A binder for this site on a PF14137 domain protein from Leptospira has to match two kinds of chemistry at once. One part of the site is a helix rich in acidic and polar side chains, which need new partners when they lose contact with water. Beside it lie strands that present aromatic rings and exposed backbone groups. The binder is a nanobody of 126 residues, and residues are numbered sequentially along each chain, not by an antibody scheme. All structures and binding effects described here are computed, and none has been measured.

Target sequence: MNIEKFKNDNLSKYLIQKLSEEKPDWFSEINFKKNQYEDSYFINLKFLSKGFQTFLLTTEGDELSVFMDFFHTHFYGDYDEMYQEAVHFIQDITEEKLITVSASVKDEKWFYSTCIEPIEIEKEINDIFLKKSHSKIIIQSFLNTFNRVIYGTRKK

Starting nanobody: QVQLQESGGGLVAAGGSLRLSCAASGNINSFYRMGWYRQAPGKERELVASIFSDGITYYADSVKGRFTISRDNAKNTVYLAMASLKPEDTAVYYCAAFERRPYRSGEPRVRSYAYWGQGTQVTVSS

In silico complex, binder last:
Amino acid sequence: MNIEKFKNDNLSKYLIQKLSEEKPDWFSEINFKKNQYEDSYFINLKFLSKGFQTFLLTTEGDELSVFMDFFHTHFYGDYDEMYQEAVHFIQDITEEKLITVSASVKDEKWFYSTCIEPIEIEKEINDIFLKKSHSKIIIQSFLNTFNRVIYGTRKK
Amino acid sequence: QVQLQESGGGLVAAGGSLRLSCAASGNINSFYRMGWYRQAPGKERELVASIFSDGITYYADSVKGRFTISRDNAKNTVYLAMASLKPEDTAVYYCAAFERRPYRSGEPRVRSYAYWGQGTQVTVSS
């Protein structure tokens, strides 16, 4: 792993060190994203998943971000705090304790995306349809256990 | 409303041990994460250890191998067992409890809502 690409990005250096020590086999590949404002790179750590086409842990500035297809979230604070919360979140995703729900309306950008526990799926579907009865809902999970596509219909 | 009260601080010689306790007045089972923080004079508060609702723990590098966080749900209490104490561990130690924040995409930066204790002093003499 060539850490010289991160010499001007303390968060990326911190993340690589922690993961090499604590989770050396956790991600499948590492990619780099050019920092437009510094002679440095941001890190993208890719995870393989049956249920997500894209699953990344990335750095940018002093934030950690997790992307899973239509969903993303951010972690802030001191490095230890954001690392602990992000790692626990990713562990919950890989164990399918958390899954994603995304919803859109025809001819619009994605309207809504969130991360919930599987027991909440039916409530979340109902809540989305109450707001937009003709929504397209996509449910995704790390092992593909809960993946569904659901189309609502226009109320008559 | 949750109130947190730390206890167990004091003066101890370098190399010694202490056990801090954090008693809660509410249902600690509802929190996503509980943690111990510390603040030395002239420094910012820093995270020392976390325990998540599923029992998973994490530690700052400076205390890893020396400190252990644990919880007793029946006693509604979180502990920090501190061993091999160093003068650098001298600080006021705070217990905190955090609710799960929403994970909706595109939300502004929002910290988890947190409850904090009043703190307990730990002093490690050289």
């Amino acid at each position: 792993m060539n850490i010289e690409k991160f010499k001007n990005d303390n968060l990326s250096k911190y993340l690589i060190q922690k993961l090499s020590e604590e989770k050396p086999d956790w991600f499948s590949e590492i990619n780099f994203k050019k920092n437009q404002y510094e002679d440095s790179y941001f890190i993208n750590l890719k995870f393989l998943s049956k249920g997500f086409q894209t699953f990344l842990l990335t750095t940018e500035g002093d934030e950690l971000s997790v992307f899973m297809d239509f969903f993303h979230t951010h972690f802030y604070g001191d490095y230890d705090e954001m690392y602990q919360e992000a790692v626990h979140f990713i562990q919950d995703i890989t164990e399918e304790k958390l899954i994603t729900v995304s919803a859109s309306v025809k001819d619009e950008k994605w309207f809504y995306s969130t991360c919930i526990e599987p027991i909440e799926i039916e409530k979340e579907i109902n809540d989305i349809f109450l707001k937009k009865s003709h929504s397209k809902i996509i449910i995704q999970s790390f092992l593909n256990t809960f993946n569904r596509v659901i189309y609502g219909t226009r109320k008559k | 409303q949750v109130q947190l009260q730390e206890s167990g601080g004091g003066l101890v010689a370098a190399g010694g041990s202490l056990r801090l306790s954090c008693a809660a007045s509410g249902n600690i089972n509802s929190f996503y994460r509980m943690g111990w923080y510390r603040q030395a004079p002239g420094k910012e508060r820093e995270l020392v250890a976390s325990i998540f609702s599923d029992g998973i723990t994490y530690y700052a590098d400076s205390v890893k191998g020396r400190f252990t966080i644990s919880r007793d749900n029946a006693k509604n209490t979180v502990y920090l067992a501190m061993a091999s104490l160093k003068p650098e561990d001298t600080a006021v130690y705070y217990c905190a409890a955090f609710e799960r924040r929403p994970y909706r995409s595109g939300e502004p930066r929002v910290r988890s809502y947190a409850y904090w204790g009043q703190g307990t002093q730990v002093t490690v003499s050289s």

In the starting model, nanobody R33 forms salt bridges with E81 and E85 of the target helix, while nanobody Y32, F52, D54, I56 and Y58 gather around target H88. The long CDR3 loop reaches the strands, where its Y103 rests among target F71, F89 and C115. Each design below is made from the best one so far, called the template, and is compared with it. All substitutions are in the nanobody.

The first design combines Y32->F with R109->N and ranks lower than the template. In CDR1, Y32 hydrogen-bonds to target H88 and lies against it, whereas phenylalanine lacks the hydroxyl and only grazes the helix. In CDR3, the short, neutral asparagine gives up the arginine's salt bridge with target E63 and most of its contact with target Y76. Either loss could explain the drop.

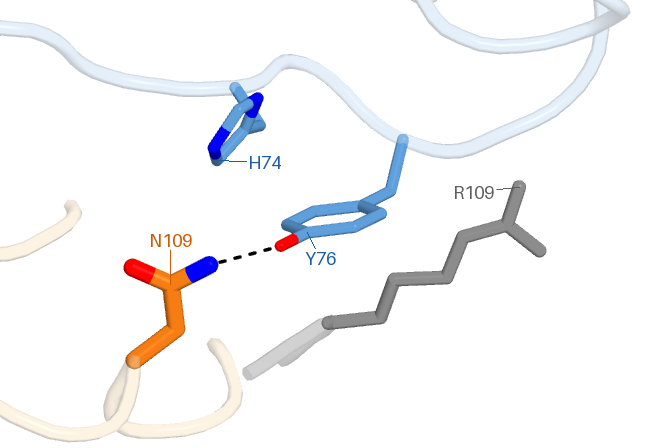
R109->N beside target H74 and Y76, with the old side chain in gray, the new one in orange and target residues in blue. In every panel, a dashed line is a polar contact in that particular model; only those that persist from model to model count as bonds in the text.

With Y58->L and R104->K, the design is far inferior by the score and has no reliable binding pose. In the template, Y58 of CDR2 covers target Q84, V87 and H88, and R104 of CDR3 leans on target Y112. Leucine remains hydrophobic and lysine remains positive, but each replaces a flat group, so shape may be what is missing.

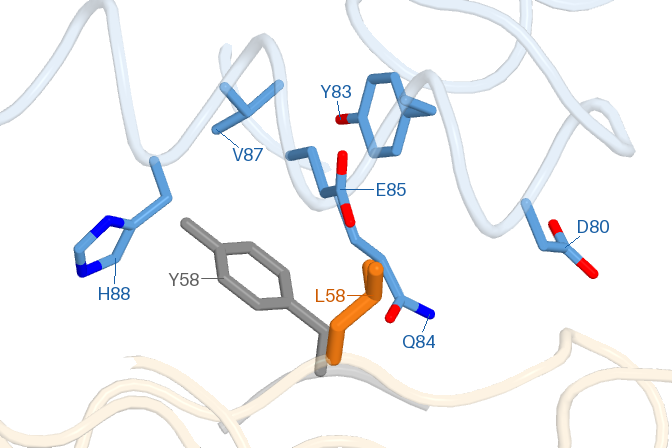
Y58->L overlaid on the template's pose, near target Q84, V87 and H88.

Pairing D54->L with Y58->F is predicted to weaken binding greatly. D54 in CDR2 hydrogen-bonds to target H88 and forms a salt bridge with target K97, though it also sits near the like charge of target D92. Leucine would remove that repulsion along with both attractions, and phenylalanine drops the Y58 hydroxyl. The resulting complex is too uncertain to show which matters.

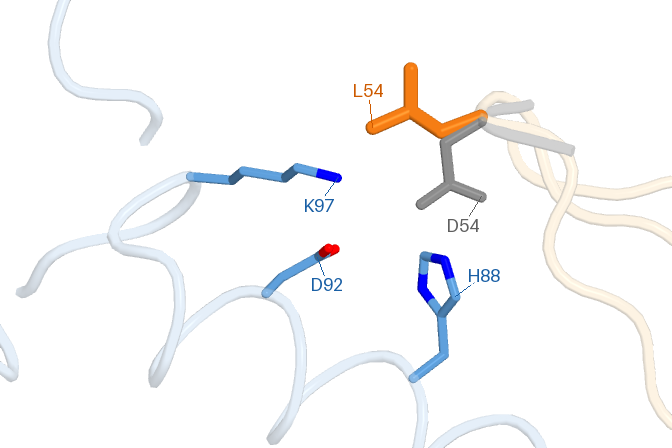
D54->L placed on the template's pose, with target H88, D92 and K97.

D54->L appears again, now with Y58->H, and the design ranks far lower, without a dependable pose. Histidine offers target Q84 and V87 a smaller, more polar ring. Because this design and the previous one share the leucine, neither shows what the substitution at position 58 would do alone.

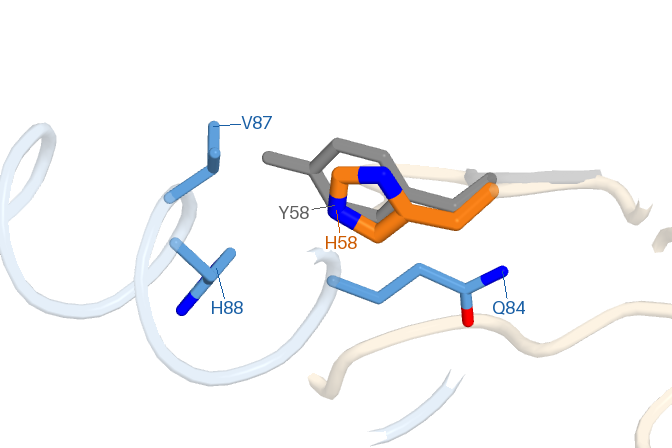
Y58->H set into the template's pose beside target Q84, V87 and H88.

The substitutions D54->N and R101->P give a design that is much inferior by the score. Asparagine keeps roughly the shape of aspartate but has no charge to pair with target K97. Proline removes the side chain through which R101 in CDR3 bonds to target T73 and the backbone of target H74, and it may also bend the loop. No clear pose emerges to test either idea.

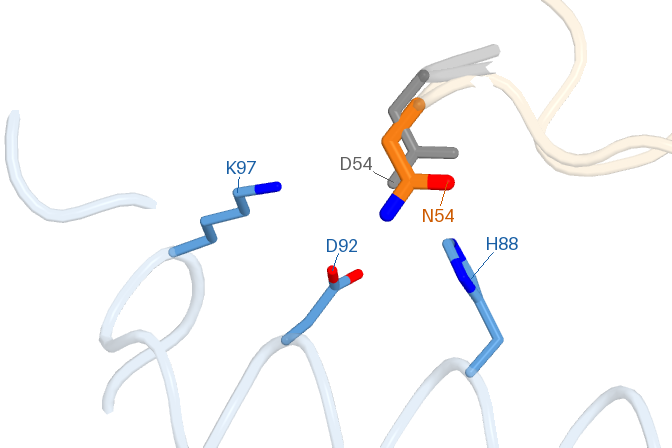
D54->N with target H88, D92 and K97.

Predicted binding weakens sharply when D54->N, I56->S and R104->W are made together. Besides losing the charge at position 54, CDR2 trades an isoleucine that rests on target H88 for a small polar group. Tryptophan adds bulk where R104 meets target Y112. The nanobody's placement becomes uncertain, and the three effects cannot be separated.

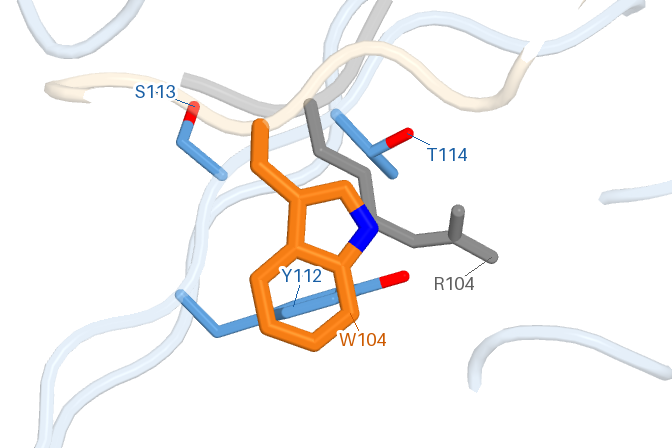
R104->W near target Y112, S113 and T114.

A design carrying Y103->H and R111->W, both in CDR3, ranks far lower and yields no trustworthy complex. Y103 occupies the largely nonpolar patch formed by target F71, F89 and C115, which histidine would probably fill less well. R111 only brushes target E81, but replacing it removes a positive charge near an acidic surface.

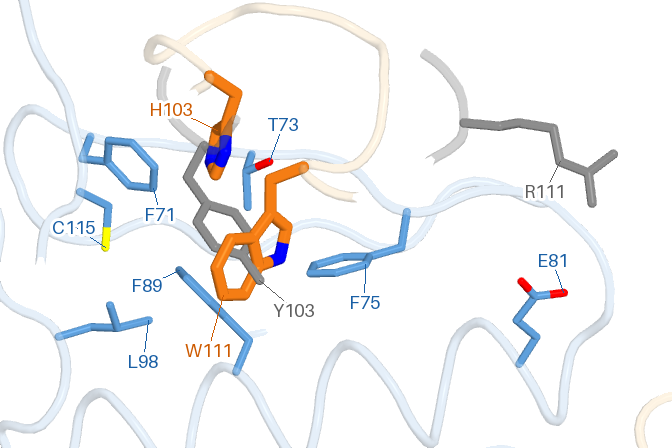
Y103->H and R111->W with target F71, E81, F89 and C115.

The triple substitution Y32->N, F52->K and S105->D is far inferior by the score, and its pose is unresolved. It removes two rings that flank target H88 in the template, with F52 of CDR2 also covering target E85. It also puts a charge where S105 of CDR3 bonds to the backbone of target H72 and S113, a close fit in which aspartate may be costly to bury.

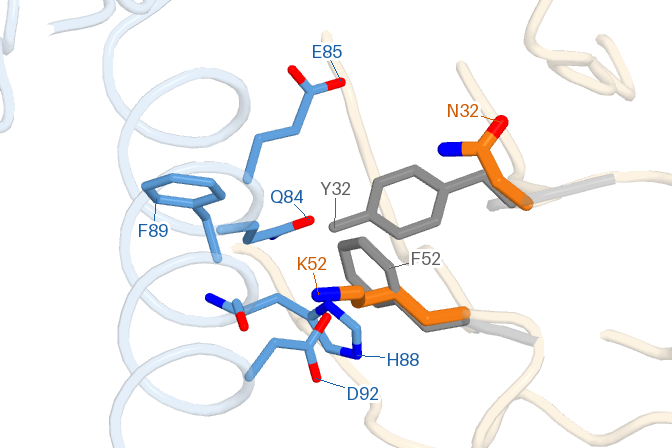
Y32->N and F52->K overlaid on the template's pose, around target E85 and H88.

Combining S50->L with R109->Y is expected to weaken binding severely. S50 in CDR2 hydrogen-bonds to target Q84, which the bulkier, nonpolar leucine side chain cannot do. Tyrosine at 109 cannot keep the salt bridge with target E63. With no reliable pose, these lost interactions and possible crowding remain inferences from the template.

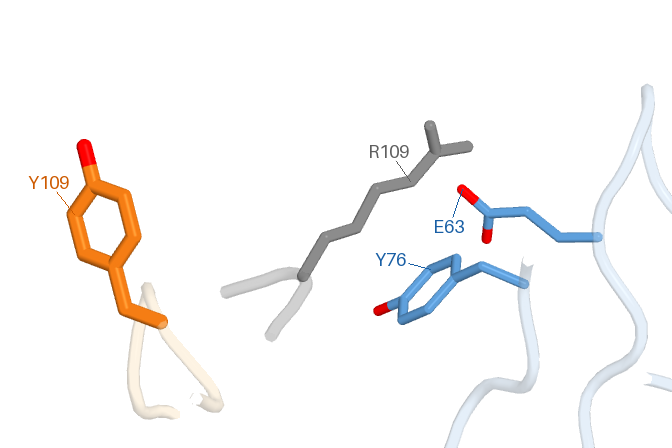
R109->Y placed on the template's pose, beside target E63 and Y76.

Y58->Q together with Y103->K ranks far below the template, with no settled binding position. Each half of the interface loses an aromatic ring, one from the target helix and one from the patch around target F71 and F89. A charged lysine seems a poor match for that patch, since nonpolar neighbors do little to replace the water around a charge.

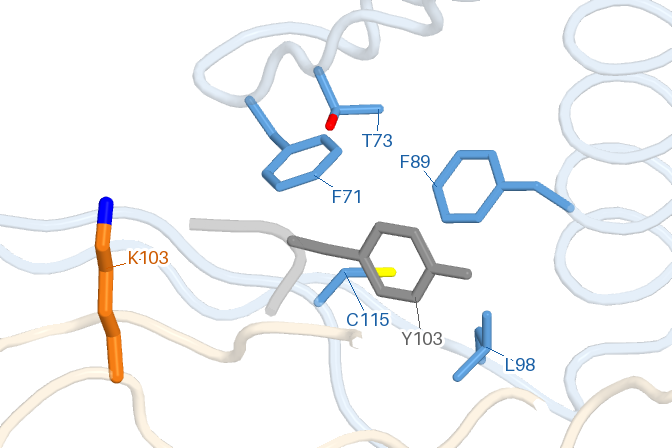
Y103->K set into the template's pose among target F71, F89, L98 and C115.

The design with R101->Y and R104->H is much inferior by the score. Y101 finds no lasting partner in place of the hydrogen bonds to target T73 and H74, and H104 only skims the strands. Elsewhere, nanobody R109 loses its salt bridge with target E63 and its packing against target Y76, and nanobody Y58 loses its hold on target H88. New contacts by nanobody D54 and S105 apparently do not compensate.

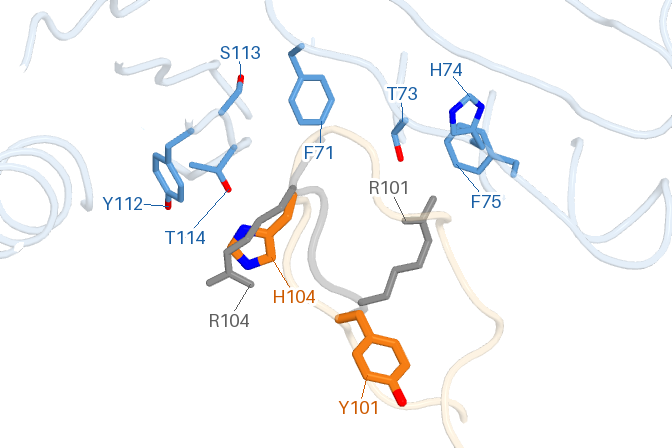
R101->Y and R104->H near target T73, H74, Y112 and S113.

With R104->I and S105->N, the design ranks higher and becomes the template. N105 keeps the serine's bonds to the backbone of target H72 and S113, adds a hydrogen bond to the H72 side chain, and fits against target F71 and S113. I104 itself makes only glancing contact.

The surrounding loop changes partners too. Nanobody G106 and E107 gain hydrogen bonds from their backbones to target H72 and T73, and nanobody Y103 reaches target L98. Nanobody R101 loses its hydrogen bonds, while R109 trades its salt bridge with target E63 for contacts with target H74 and F75. Closer pairing between loop and strand plausibly explains the gain, though neither substitution can take the credit alone.

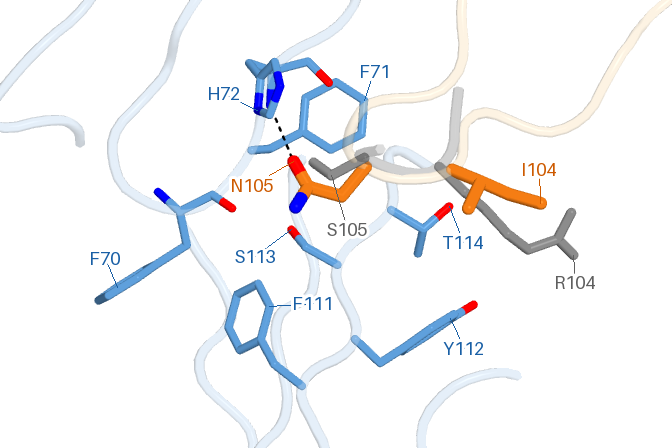
R104->I and S105->N with target F71, H72, Y112 and S113.

On this template, S50->N with R109->I is predicted to weaken binding. N50 still hydrogen-bonds to target Q84. I109 lies against target F75 and F89 but lacks the backbone bond that R109 makes with target H74. Nanobody L47 and F52 also lose packing on the helix. These losses may outweigh the additions, which include a salt bridge from nanobody R111 to target E85.

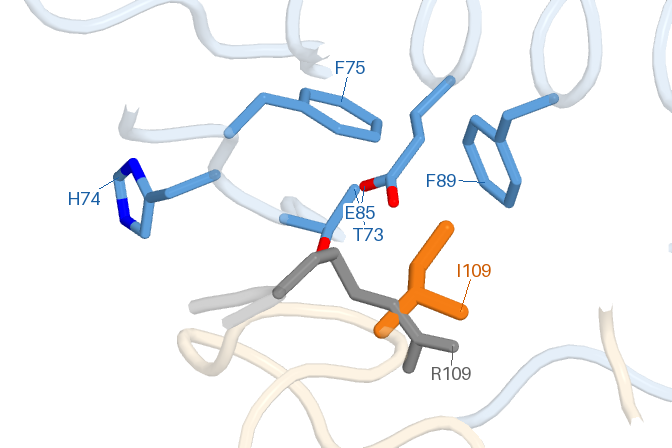
R109->I beside target H74, F75 and F89.

The pair N105->L and E107->Y ranks far lower. Leucine is close to asparagine in size, yet it barely meets target F71, H72 and S113, and the hydrogen bonds at this position disappear. Y107 loses the backbone bond to target T73. Backbone bonds can thus vanish when only side chains change, probably because side chains influence how the loop lies.

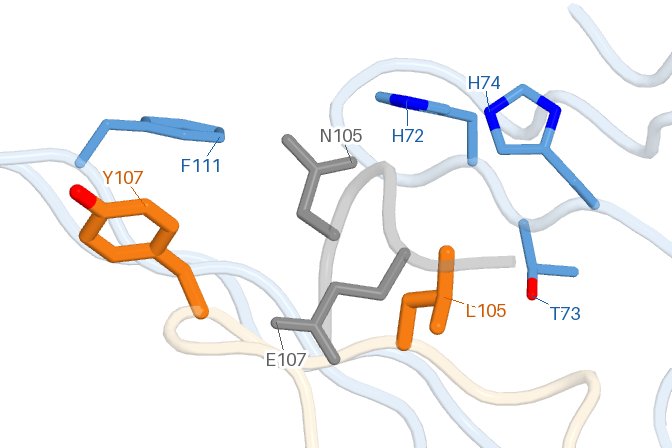
N105->L and E107->Y near target H72 and T73, with the template overlaid on the new pose.

Introducing F52->D and G106->R leaves the design far inferior by the score, with no credible pose. Aspartate replaces a ring that covers target Q84 and H88 with a negative charge near target E85. G106 pairs with the backbone of target H72, an arrangement that may depend on glycine's small size and flexibility.

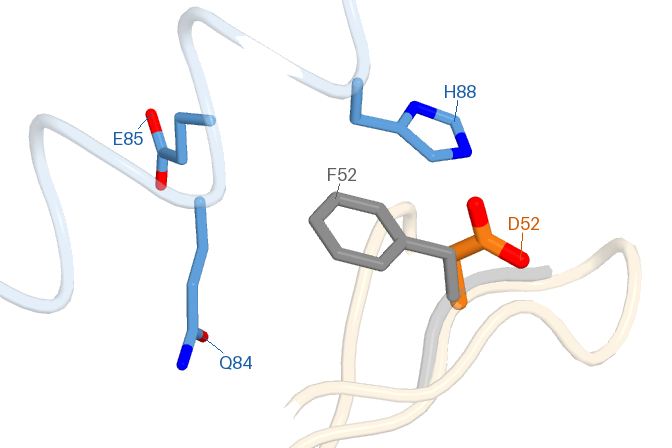
F52->D overlaid on the template's pose, facing target Q84, E85 and H88.

S50->T and R100->K together are predicted to strengthen binding, and both pass into the template. Threonine retains the hydrogen bond to target Q84 and adds a methyl group, which may improve the local fit. Position 100 in CDR3 has no consistent target contact with either residue. Nanobody R33 gains packing against target E85 as nanobody F52 loses it against target Q84, so the contacts offer no clear explanation.

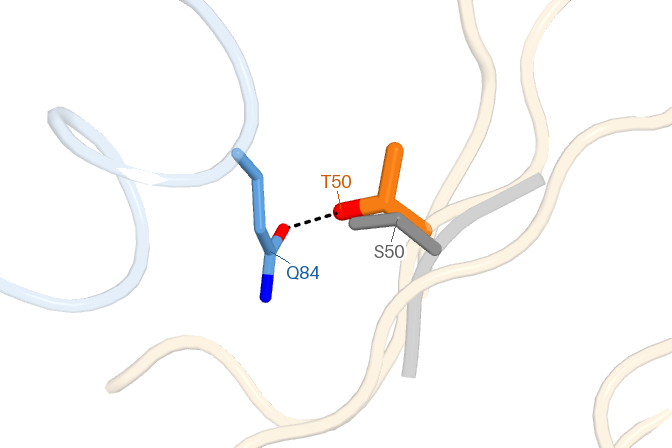
S50->T next to target Q84.

The design with Y32->H, R101->Q and Y113->A is superior by the score, and all three substitutions are kept. In the template, Y32 by now only grazes target E85 and H88, whereas the smaller histidine hydrogen-bonds to E85. That bond is a plausible source of the gain. Nanobody positions 101 and 113, in CDR3, make no lasting target contact before or after, but could act through loop shape.

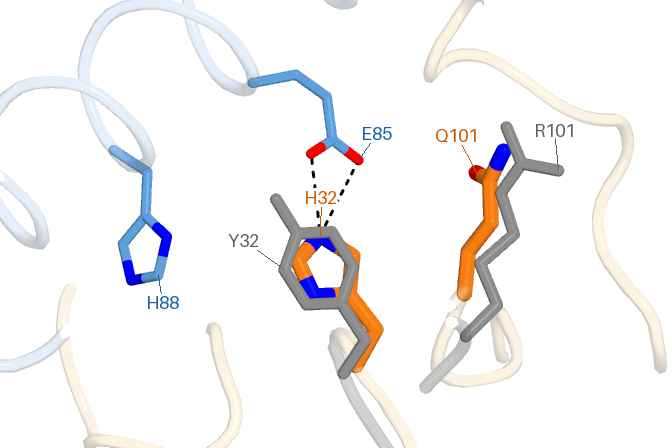
Y32->H and R101->Q, shown with target E85 and H88.

Making R33->N, F52->Y and D54->T produces a design that ranks far lower and cannot be placed reliably. Asparagine cannot form the salt bridges from CDR1 to target E81 and E85, nor can threonine form the one to target K97. Tyrosine adds a hydroxyl where F52 lies against the helix. The lost charge pairs are a likely cause, although none is tested alone.

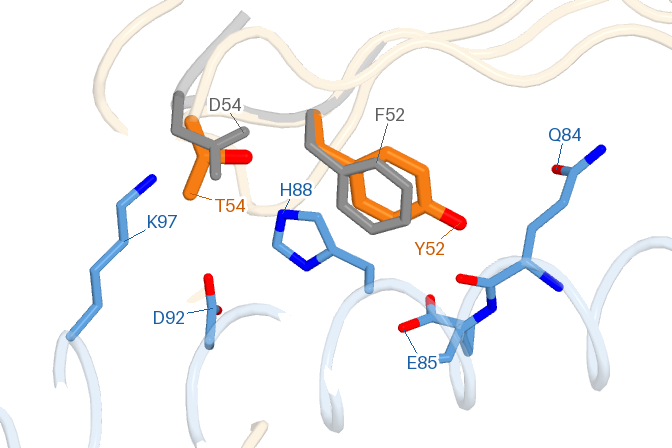
F52->Y and D54->T placed on the template's pose, with target Q84, E85, H88 and K97.

The best design overall therefore carries Y32->H, S50->T, R100->K, R101->Q, R104->I, S105->N and Y113->A. It ranks far higher than the starting nanobody, and its interface is predicted with confidence.

Final nanobody: QVQLQESGGGLVAAGGSLRLSCAASGNINSFHRMGWYRQAPGKERELVATIFSDGITYYADSVKGRFTISRDNAKNTVYLAMASLKPEDTAVYYCAAFEKQPYINGEPRVRSAAYWGQGTQVTVSS

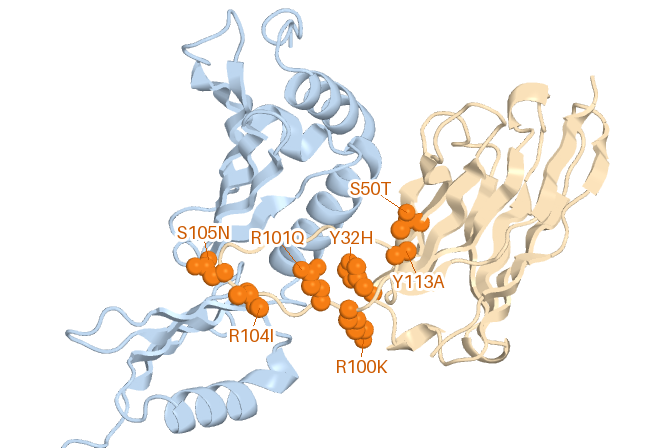
The final complex, with the target in pale blue, the nanobody in pale orange and side chains that differ from the start as orange spheres.

Along the target helix, the predictions favor complementary charges around aromatic packing. Nanobody R33 pairs with target E81 and E85, nanobody D54 pairs with target K97, and the rings of nanobody F52 and Y58 between them cover target Q84, E85, V87 and H88. Compact hydrogen-bonding residues complete this face, with histidine at 32 meeting target E85 and threonine at 50 meeting target Q84.

Along the strands, they favor a CDR3 whose backbone runs beside target H72 to H74. In the best model, tyrosine at 103 fills the patch of target F71, F89, L98 and C115, and asparagine at 105 links target H72 and S113. Nanobody G106, E107 and R109 supply further backbone bonds.

The predictions argue against neutralizing nanobody positions 33 and 54, replacing the rings at 52, 58 and 103 with smaller or charged groups, and putting leucine at 50 or 105 or a large side chain at 106. Since every substitution is made in combination with others, these are inferred preferences, best supported where a lost or gained contact agrees with the ranking.